Q: What surface does this 86-residue minibinder cover on its target, orotidine 5'-phosphate decarboxylase from a Marine Group I thaumarchaeote?

The target: MKLIIALDGMGFDRAFELIVSLGPHVDGFKINHTLWERTSMFTKYEGELFVDLKLWDTPNSVCSVVEMILEKGATMTTISTFNNSEVFQCLHQYSEDIKLLGVTYLTSWNPEEQFQITREMPYNMWRRHIERIKKYGFAGIVCSAQDIQDIKRVDDNLLRVCPGITFKSSNSGQVRTTTPRRAQEDGADYAIIGRSITKANHPVETIEKIKKTLEFRLIP

The starting binder: SLYKKLKEVVENSDPDEFAKKVKELADEYGSGSVFLRALQVMVANNISLSEESQKALLEVGKKSYGSEAEEMLEIVLKVLKKIRSQ

Folding the sequences together gives this model.
């Protein structure tokens, strides 16, 4: 499982500090639109650069933005799976240059509102949307770690990119699937980690502790 | 790796050697990659460059980042100052 640090909701100075200090210890960084104008700090970074814009627009608009994302040196980006097939046909030309990641709905939605909007159970929607994006060379899907088992029943070959991963689980009787270790056990390919690292007193030490929790028992 | 090569250059070079070696590495690996890796080496190993070596590094960085290279270096220098005060 690869580790990506989310830099959302911070200024350039803090984001660059973290890139420089954490870069040798992680597999990449994620930005959204708040750092779009300052993506030069990611130029020539050899790790993953995830530009998370969740694009949903006309074919020309989506492809123009993806070209700009590529020029900035991004390796991963997000595309709404609610786009029409003409968008996916246009994007297919970039499928070997960048990891195109599908987003079906935001993991922050409550289940009742999601059903009211989509009129479908998540599994049925994932099956249809995954089939559409696979034809066009999409590398993966953004999902909650809690949904990995249901998504694996639909398709086990797409990369599973999981936001909402936190370090130090609650001591409550409710086990969270949001820990780095739990996400790895569930089959996440990427863990997106935010404030648990970026707000830690010692971000580098915290990431090294997380990496220790991901180590398998030694078998020579 | 470029990181290991730059670590050796940053740790072991006087300002004149530093200037020569970073320019040679920039010709081989690209100025942007060398600039960013040198900044990462400085922070990871708590190394400050002399003013002369900083100027040489900025010349390399400006080729890829323009005026942002100065801002990027200034941020690193603030980070190093903070680490040393702890």
């Amino acid at each position: 499982m690869k580790l990506i640090i989310a830099l959302d909701g911070m200024g350039f100075d803090r984001a660059f500090e973290l890139i420089v200090s954490l870069g040798p210890h992680v597999d990449g960084f994620k930005i959204n639109h708040t750092l779009w104008e300052r993506t030069s700090m990611f130029t020539k970074y050899e790790g993953e650069l995830f530009v998370d814009l969740k694009l949903w627009d006309t074919p020309n608009s989506v492809c123009s933005v993806v070209e700009m994302i590529l020029e900035k040196g991004a390796t991963m980006t997000t595309i709404s799976t609610f786009n029409n097939s003409e968008v996916f046909q246009c994007l297919h030309q970039y499928s070997e240059d960048i990891k195109l990641l599908g987003v079906t709905y935001l993991t922050s939605w409550n289940p009742e509102e999601q059903f009211q909007i989509t009129r479908e159970m998540p599994y049925n929607m994932w099956r249809r949307h995954i089939e559409r994006i696979k034809k066009y060379g999409f590398a993966g899907i953004v999902c909650s770690a809690q949904d990995i088992q249901d998504i694996k029943r639909v398709d086990d070959n797409l990369l599973r990119v999981c936001p909402g991963i936190t370090f130090k689980s609650s001591n409550s009787g409710q086990v969270r699937t949001t820990t780095p270790r739990r996400a790895q056990e569930d089959g996440a390919d990427y863990a997106i980690i935010g404030r648990s690292i970026t707000k830690a007193n010692h971000p580098v030490e915290t990431i090294e502790k997380i990496k220790k929790t991901l180590e398998f028992r030694l078998i020579p | 790796s470029l990181y290991k090569k730059l670590k050796e250059v940053v740790e072991n070079s006087d300002p004149d050697e530093f200037a020569k070696k970073v320019k040679e590495l920039a010709d081989e690996y690209g100025s942007g990659s060398v600039f960013l890796r040198a900044l990462q080496v400085m922070v990871a190993n708590n190394i400050s460059l002399s003013e002369e070596s900083q100027k040489a590094l900025l010349e390399v960085g400006k080729k890829s980042y323009g005026s942002e290279a100065e801002e990027m270096l200034e941020i690193v220098l603030k980070v190093l100052k903070k680490i040393r005060s702890q």

A: It covers a helical stretch from Phe12 to His25 and a neighbouring region of helix and loop from Arg38 to Glu46. The structures and outcomes here all come from computation, not measurement. Each variant is compared with the baseline, the best design so far.

Q: How does the binder substitution Val43Leu affect binding?

A: Predicted binding is essentially unaltered. Either side chain on helix 3 rests against the target's Val20 and Ser21, so the extra carbon finds no new partner. Valine stays.

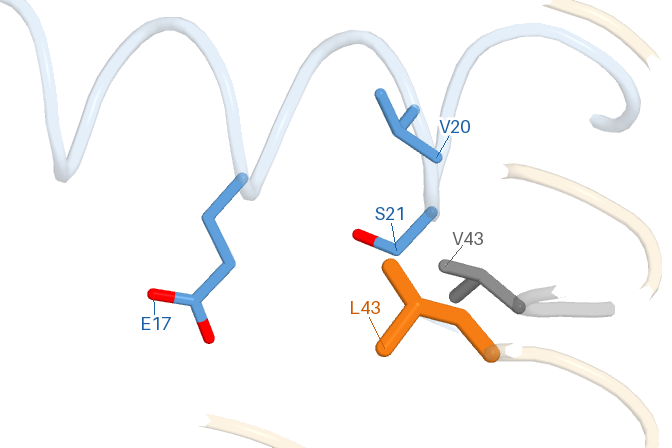
Val43Leu beside target Glu17, Val20 and Ser21, with the old side chain gray, the new one orange and target residues blue. These views use one predicted model apiece and draw its polar contacts as dashes; the text counts only contacts that most of the models share.

Q: Is Leu39Arg with Glu68His bad news for binding?

A: Yes, very bad news in the prediction. Binder Leu39 lies against target Phe16, while Glu68, on helix 5, forms a salt bridge to target Arg38 and a hydrogen bond to Ser40. The variant cannot be placed reliably. A charge in a hydrophobic patch or the loss of the acid could be responsible.

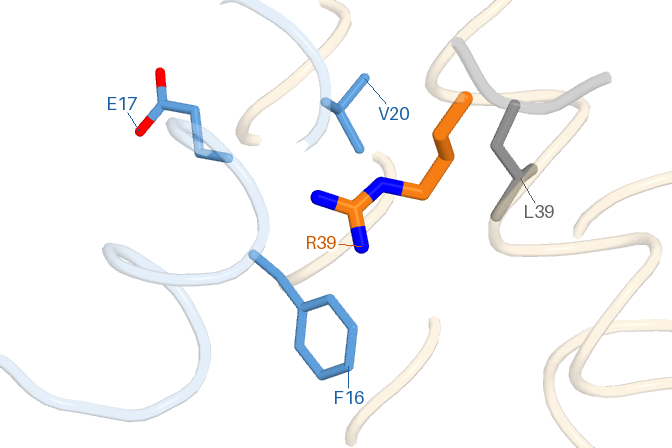
Leu39Arg with target Phe16, Glu17 and Val20.

Q: Could Leu36Pro with Glu68Ser cost the binder some grip?

A: Yes, the modelled grip loosens, and no dependable arrangement emerges. Binder Leu36 ordinarily nestles against target Phe16 and Tyr45. Proline may distort helix 3, and serine cannot replace the salt bridge to target Arg38, but their effects cannot be separated.

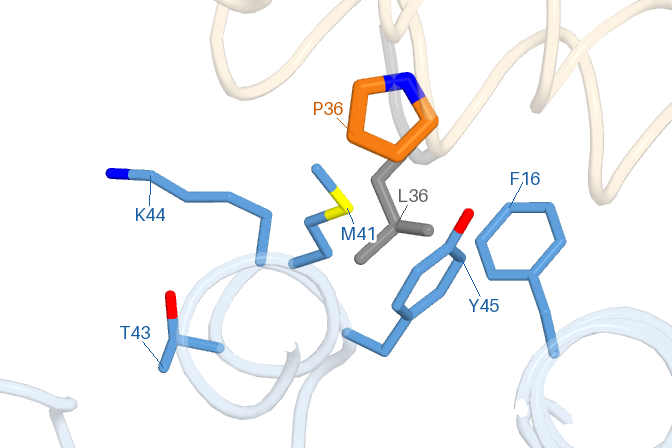
Leu36Pro with target Phe16, Met41 and Tyr45.

Q: What is the effect of Glu68Asp with Ile75Ser?

A: Strongly unfavourable: predicted binding suffers greatly. Binder Ile75, on helix 5, covers target Phe12, Asp13, Phe16 and Glu17; the variant's contacts are uncertain. Serine probably sacrifices hydrophobic packing, while the shorter aspartate may struggle to reach target Arg38.

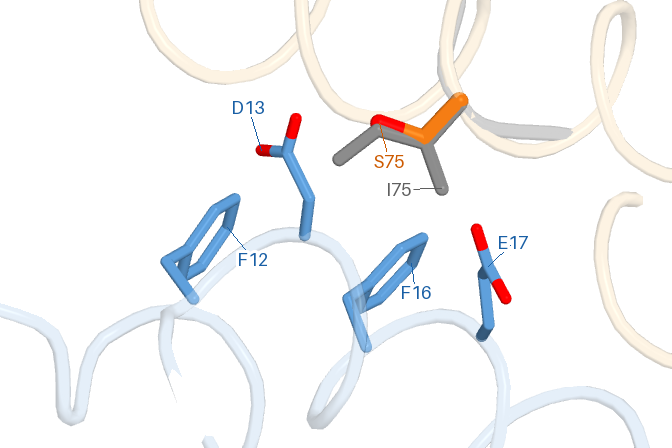
Ile75Ser laid onto the earlier design's pose, with target Phe12, Asp13, Phe16 and Glu17.

Q: Does Tyr3Leu with Gln40Lys spell trouble?

A: Yes, serious trouble for computed binding. Binder Tyr3, on helix 1, only grazes target Pro24, and Gln40, on helix 3, leans on target Val20. The variant has no trustworthy placement. A charge beside that valine may be costly, though the lost tyrosine could also matter.

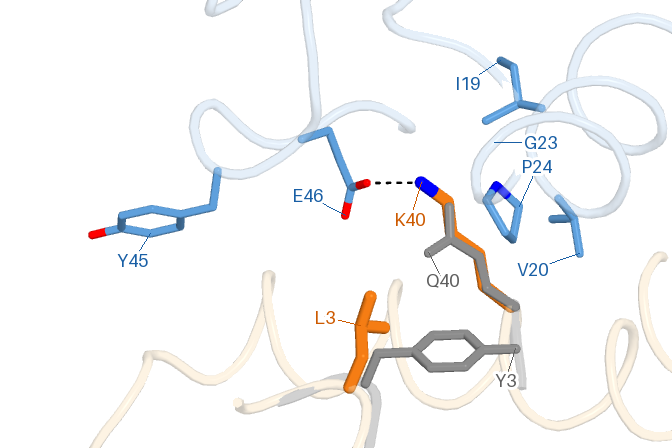
Gln40Lys and Tyr3Leu with target Ile19, Val20, Pro24 and Tyr45.

Q: Might Gln40Asn alone weaken the hold?

A: Yes, the predicted hold weakens. Asparagine trades glutamine's packing against target Val20 for a hydrogen bond to its backbone and contact with target Pro24. The longer glutamine seems to fit better, so a new hydrogen bond need not be a net gain.

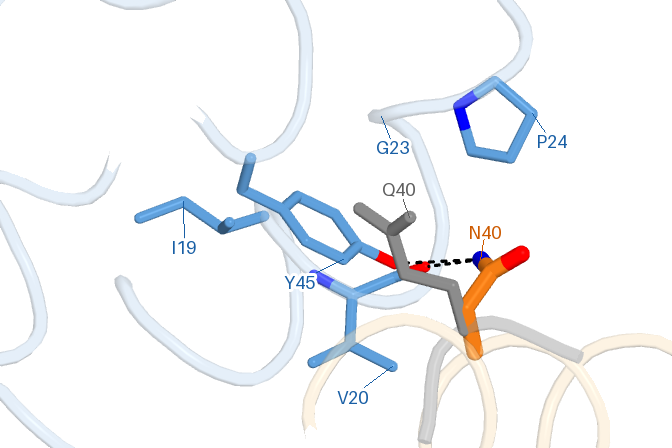
Gln40Asn with target Ile19, Val20 and Pro24.

Q: How would you characterise Ile75Val?

A: Favourable: predicted binding improves, and this becomes the baseline. Valine retains contact with target Asp13, Phe16 and Glu17 but no longer reaches Phe12. A smaller, still hydrophobic side chain may let the helices settle together, although the contacts alone do not explain the gain.

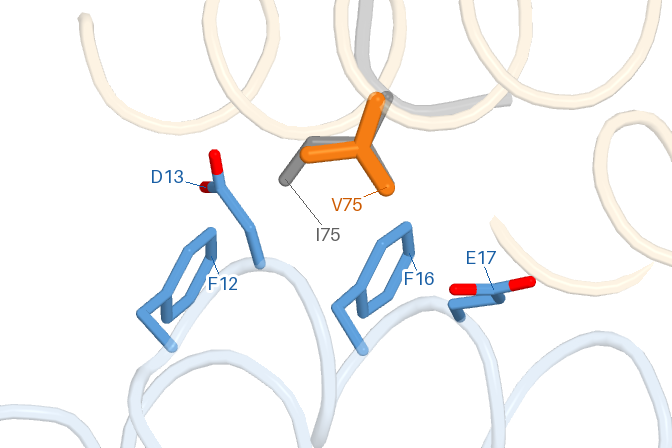
Ile75Val with target Phe12, Asp13, Phe16 and Glu17.

Q: Is Leu36Glu with Met72Trp bad news?

A: Yes, modelled binding is far poorer, with no clear docking position. Binder Leu36 meets target Phe16 and Tyr45, and Met72, on helix 5, meets target Phe16 and Met41. Glutamate may bury a charge among those rings, and tryptophan may crowd the same patch. Either could do the damage.

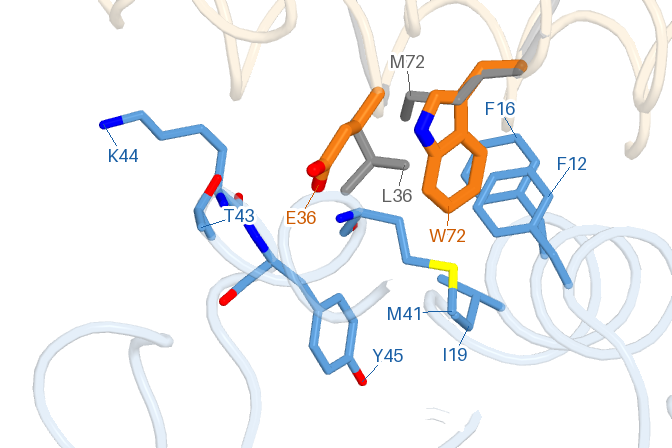
Leu36Glu and Met72Trp laid onto the earlier design's pose, with target Phe16, Met41 and Tyr45.

Q: Could Val75Asn loosen the grip?

A: Yes, the predicted grip loosens sharply. Valine's packing against target Asp13, Phe16 and Glu17 gives way to an unresolved interface. Asparagine is similar in size but polar, which suggests that this spot beside an aromatic ring needs a hydrophobic side chain.

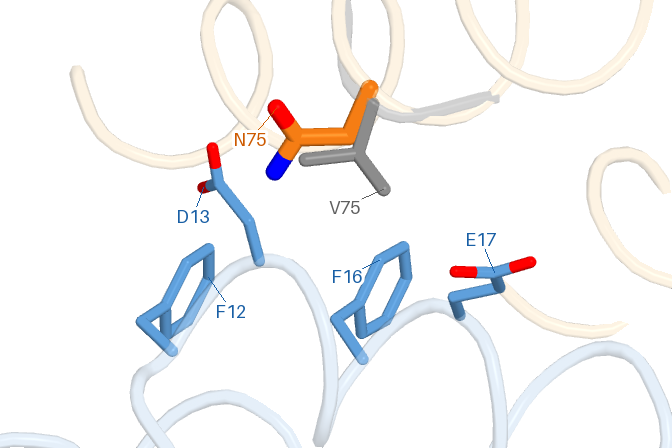
Val75Asn laid onto the earlier design's pose, with target Asp13, Phe16 and Glu17.

Q: What do Ala44Asn and Lys82Arg together do to binding?

A: They improve it in the prediction, and both join the baseline. Neither original residue has a lasting contact with the target. Asn44, on helix 3, now hydrogen-bonds to target His25 and the Val20 backbone, while Arg82, on helix 5, forms a salt bridge with target Glu17. Binder Gln40 also gains a hydrogen bond to the target's Ile19 backbone. These polar links plausibly secure the edge of the interface, but neither substitution can take sole credit.

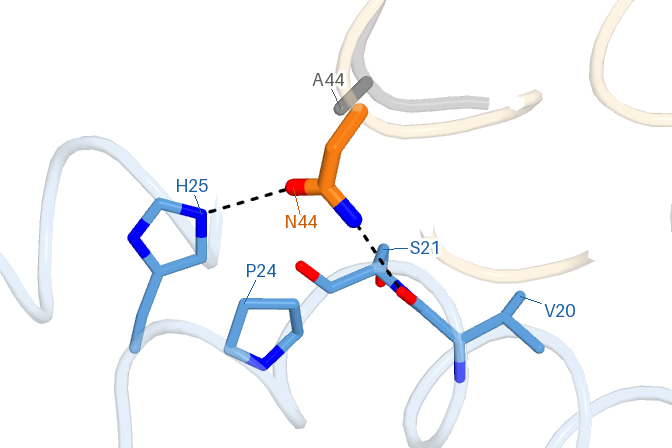
Ala44Asn with target Val20, Ser21, Pro24 and His25.

Q: Is Asp14Ser with Ser33Glu bad news for the binder?

A: No, it is good news for predicted binding, and both are carried forward. Binder Ser33, on helix 3, only brushes target Lys44, whereas glutamate lies against it and forms a salt bridge. Binder position 14, in a loop, has no persistent contact either way. The charge pairing is a plausible explanation, though it is not tested alone.

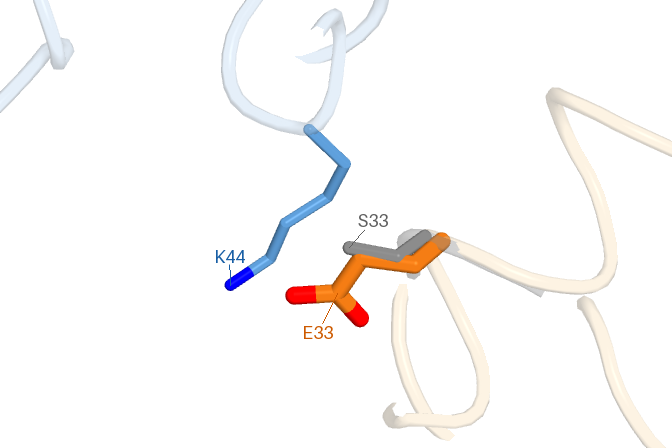
Ser33Glu with target Lys44.

Q: Could Asp27Glu with Leu39Ser cost some grip?

A: No, the computed grip stays about the same, and neither is kept. Binder position 27, on helix 2, engages no target residue before or after. Ser39 gives up leucine's contact with target Phe16 and just skims Val20, which binder Val76 stops touching. The contacts do not explain this tolerance, but leucine appears dispensable here.

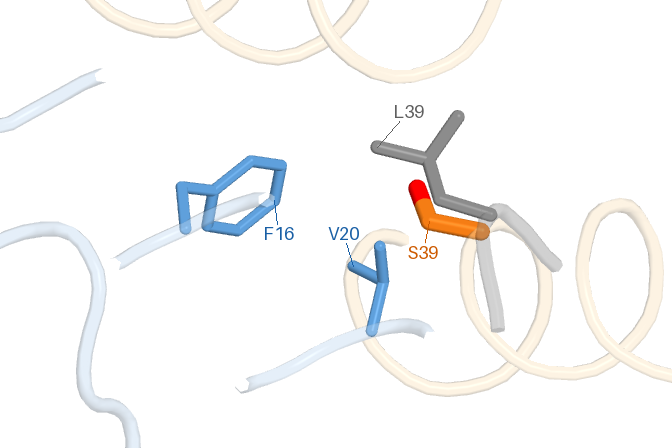
Leu39Ser with target Phe16 and Val20.

Q: What is the effect of Tyr65Phe?

A: Unfavourable: modelled binding suffers. The ring on helix 4 still meets target Ser40 and adds Met41, but binder Leu36 loses target Tyr45, and Gln40 loses its bond to the target's Ile19 backbone. Removing the hydroxyl may shift how the whole binder sits.

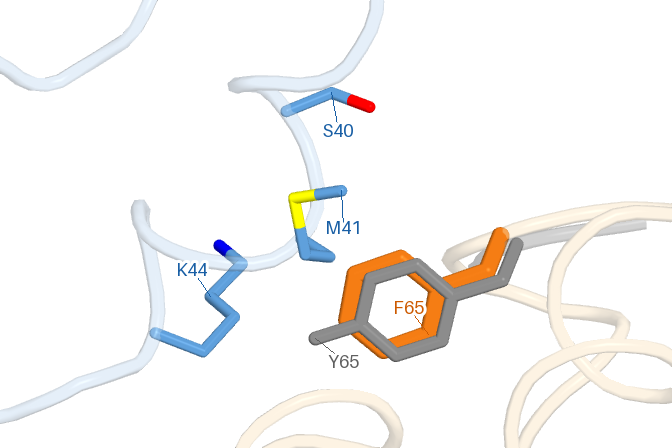
Tyr65Phe with target Ser40, Met41 and Lys44.

Q: Is Val41Ala bad news?

A: No, neither good nor bad in the prediction, so the baseline stands. Although this position is on helix 3, neither side chain consistently reaches the target, which probably explains the indifference.

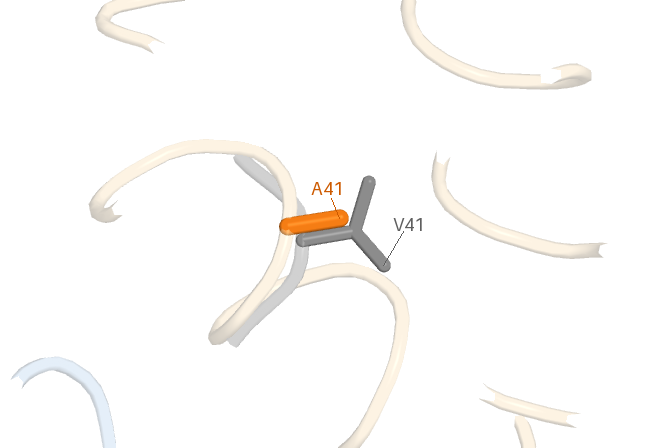
Val41Ala, with no target residue close enough to be drawn.

Q: Might Glu68Asp with Arg82Phe weaken the hold?

A: Yes, the expected hold is far weaker, and the binder's position becomes uncertain. Binder Glu68 engages target Phe12, Arg38 and Ser40, while Arg82 pairs with target Glu17 despite the like-charged Arg14 nearby. Shortening one residue and removing the other's charge may break both salt bridges; the blame cannot be apportioned.

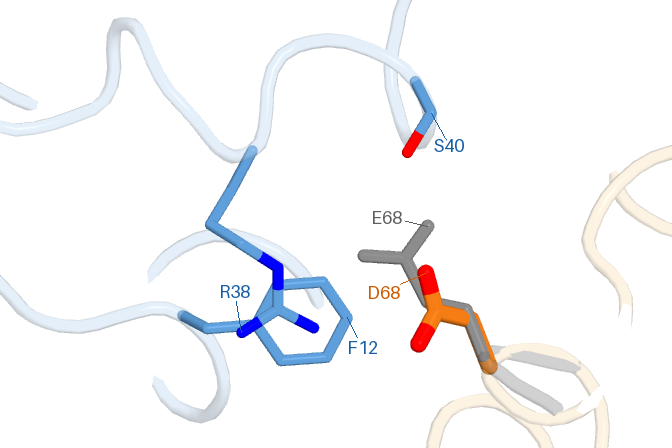
Glu68Asp laid onto the earlier design's pose, with target Phe12, Arg38 and Ser40.

Q: How does Tyr65Leu affect binding?

A: Predicted binding suffers. Leucine scarcely reaches target Ser40, where tyrosine rests. Binder Leu36 exchanges target Tyr45 for Thr43, and Gln40 loses target Pro24 and the Ile19 backbone bond. Since phenylalanine also falls short, hydrophobic bulk alone seems insufficient here.

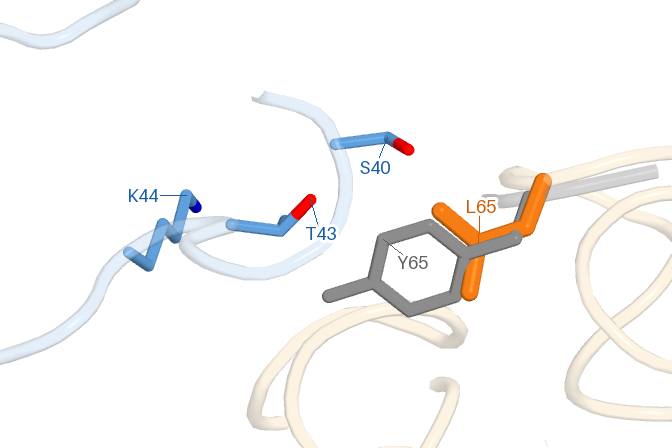
Tyr65Leu with target Ser40, Thr43 and Lys44.

Q: Could Val79Lys cost the binder some grip?

A: No, the modelled grip is much as before, and valine stays. Both residues lie against target Glu17 from helix 5, and binder Leu39 gains contact with target Val20. Lysine forms no salt bridge, so placing opposite charges nearby does not guarantee a pairing.

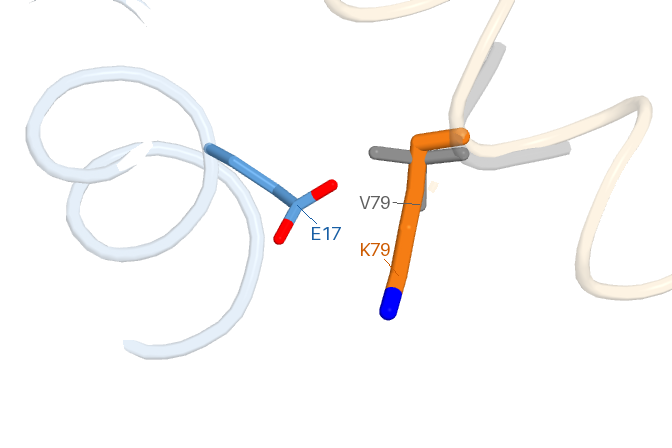
Val79Lys with target Glu17.

Q: Which design comes out best overall?

A: The one carrying Asp14Ser, Ser33Glu, Ala44Asn, Ile75Val and Lys82Arg. It is predicted to bind far better than the start, with a confidently modelled interface.

Its sequence: SLYKKLKEVVENSSPDEFAKKVKELADEYGSGEVFLRALQVMVNNNISLSEESQKALLEVGKKSYGSEAEEMLEVVLKVLKRIRSQ

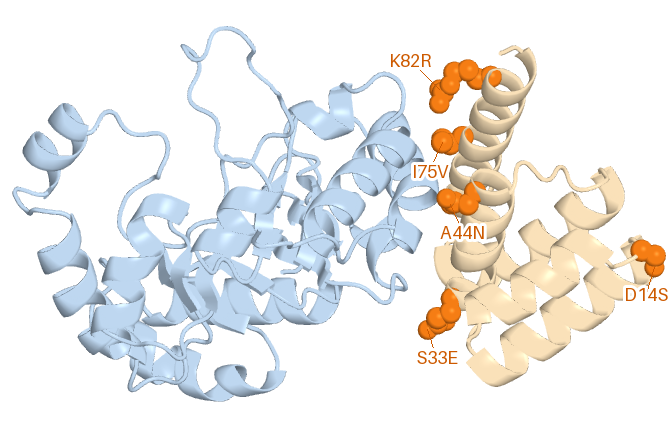
The whole final complex, with the target pale blue, the binder pale orange and side chains that differ from the start as orange spheres.

Q: What does this target want from a binder?

A: The predictions favour a hydrophobic centre over the target's Phe16 and Val20, supplied by binder Leu36, Val43, Met72, Val75 and Val76. Position 75 does best with a compact nonpolar side chain. Glutamine at 40 outperforms asparagine, and tyrosine at 65 outperforms phenylalanine and leucine. There is more latitude at 41, 43 and 79, and 39 accepts serine.

Around that centre, they favour complementary polar groups: binder Glu33 for target Lys44, Arg37 for target Glu46, Glu68 and Glu71 for target Arg38, Arg82 for target Glu17, and Asn44 for target His25 and the nearby backbone.

They argue against a polar residue at binder position 75. With less certainty, because the substitutions come in pairs, they also discourage charges at 36, 39 or 40, proline at 36, tryptophan at 72, phenylalanine at 82 and replacing Glu68.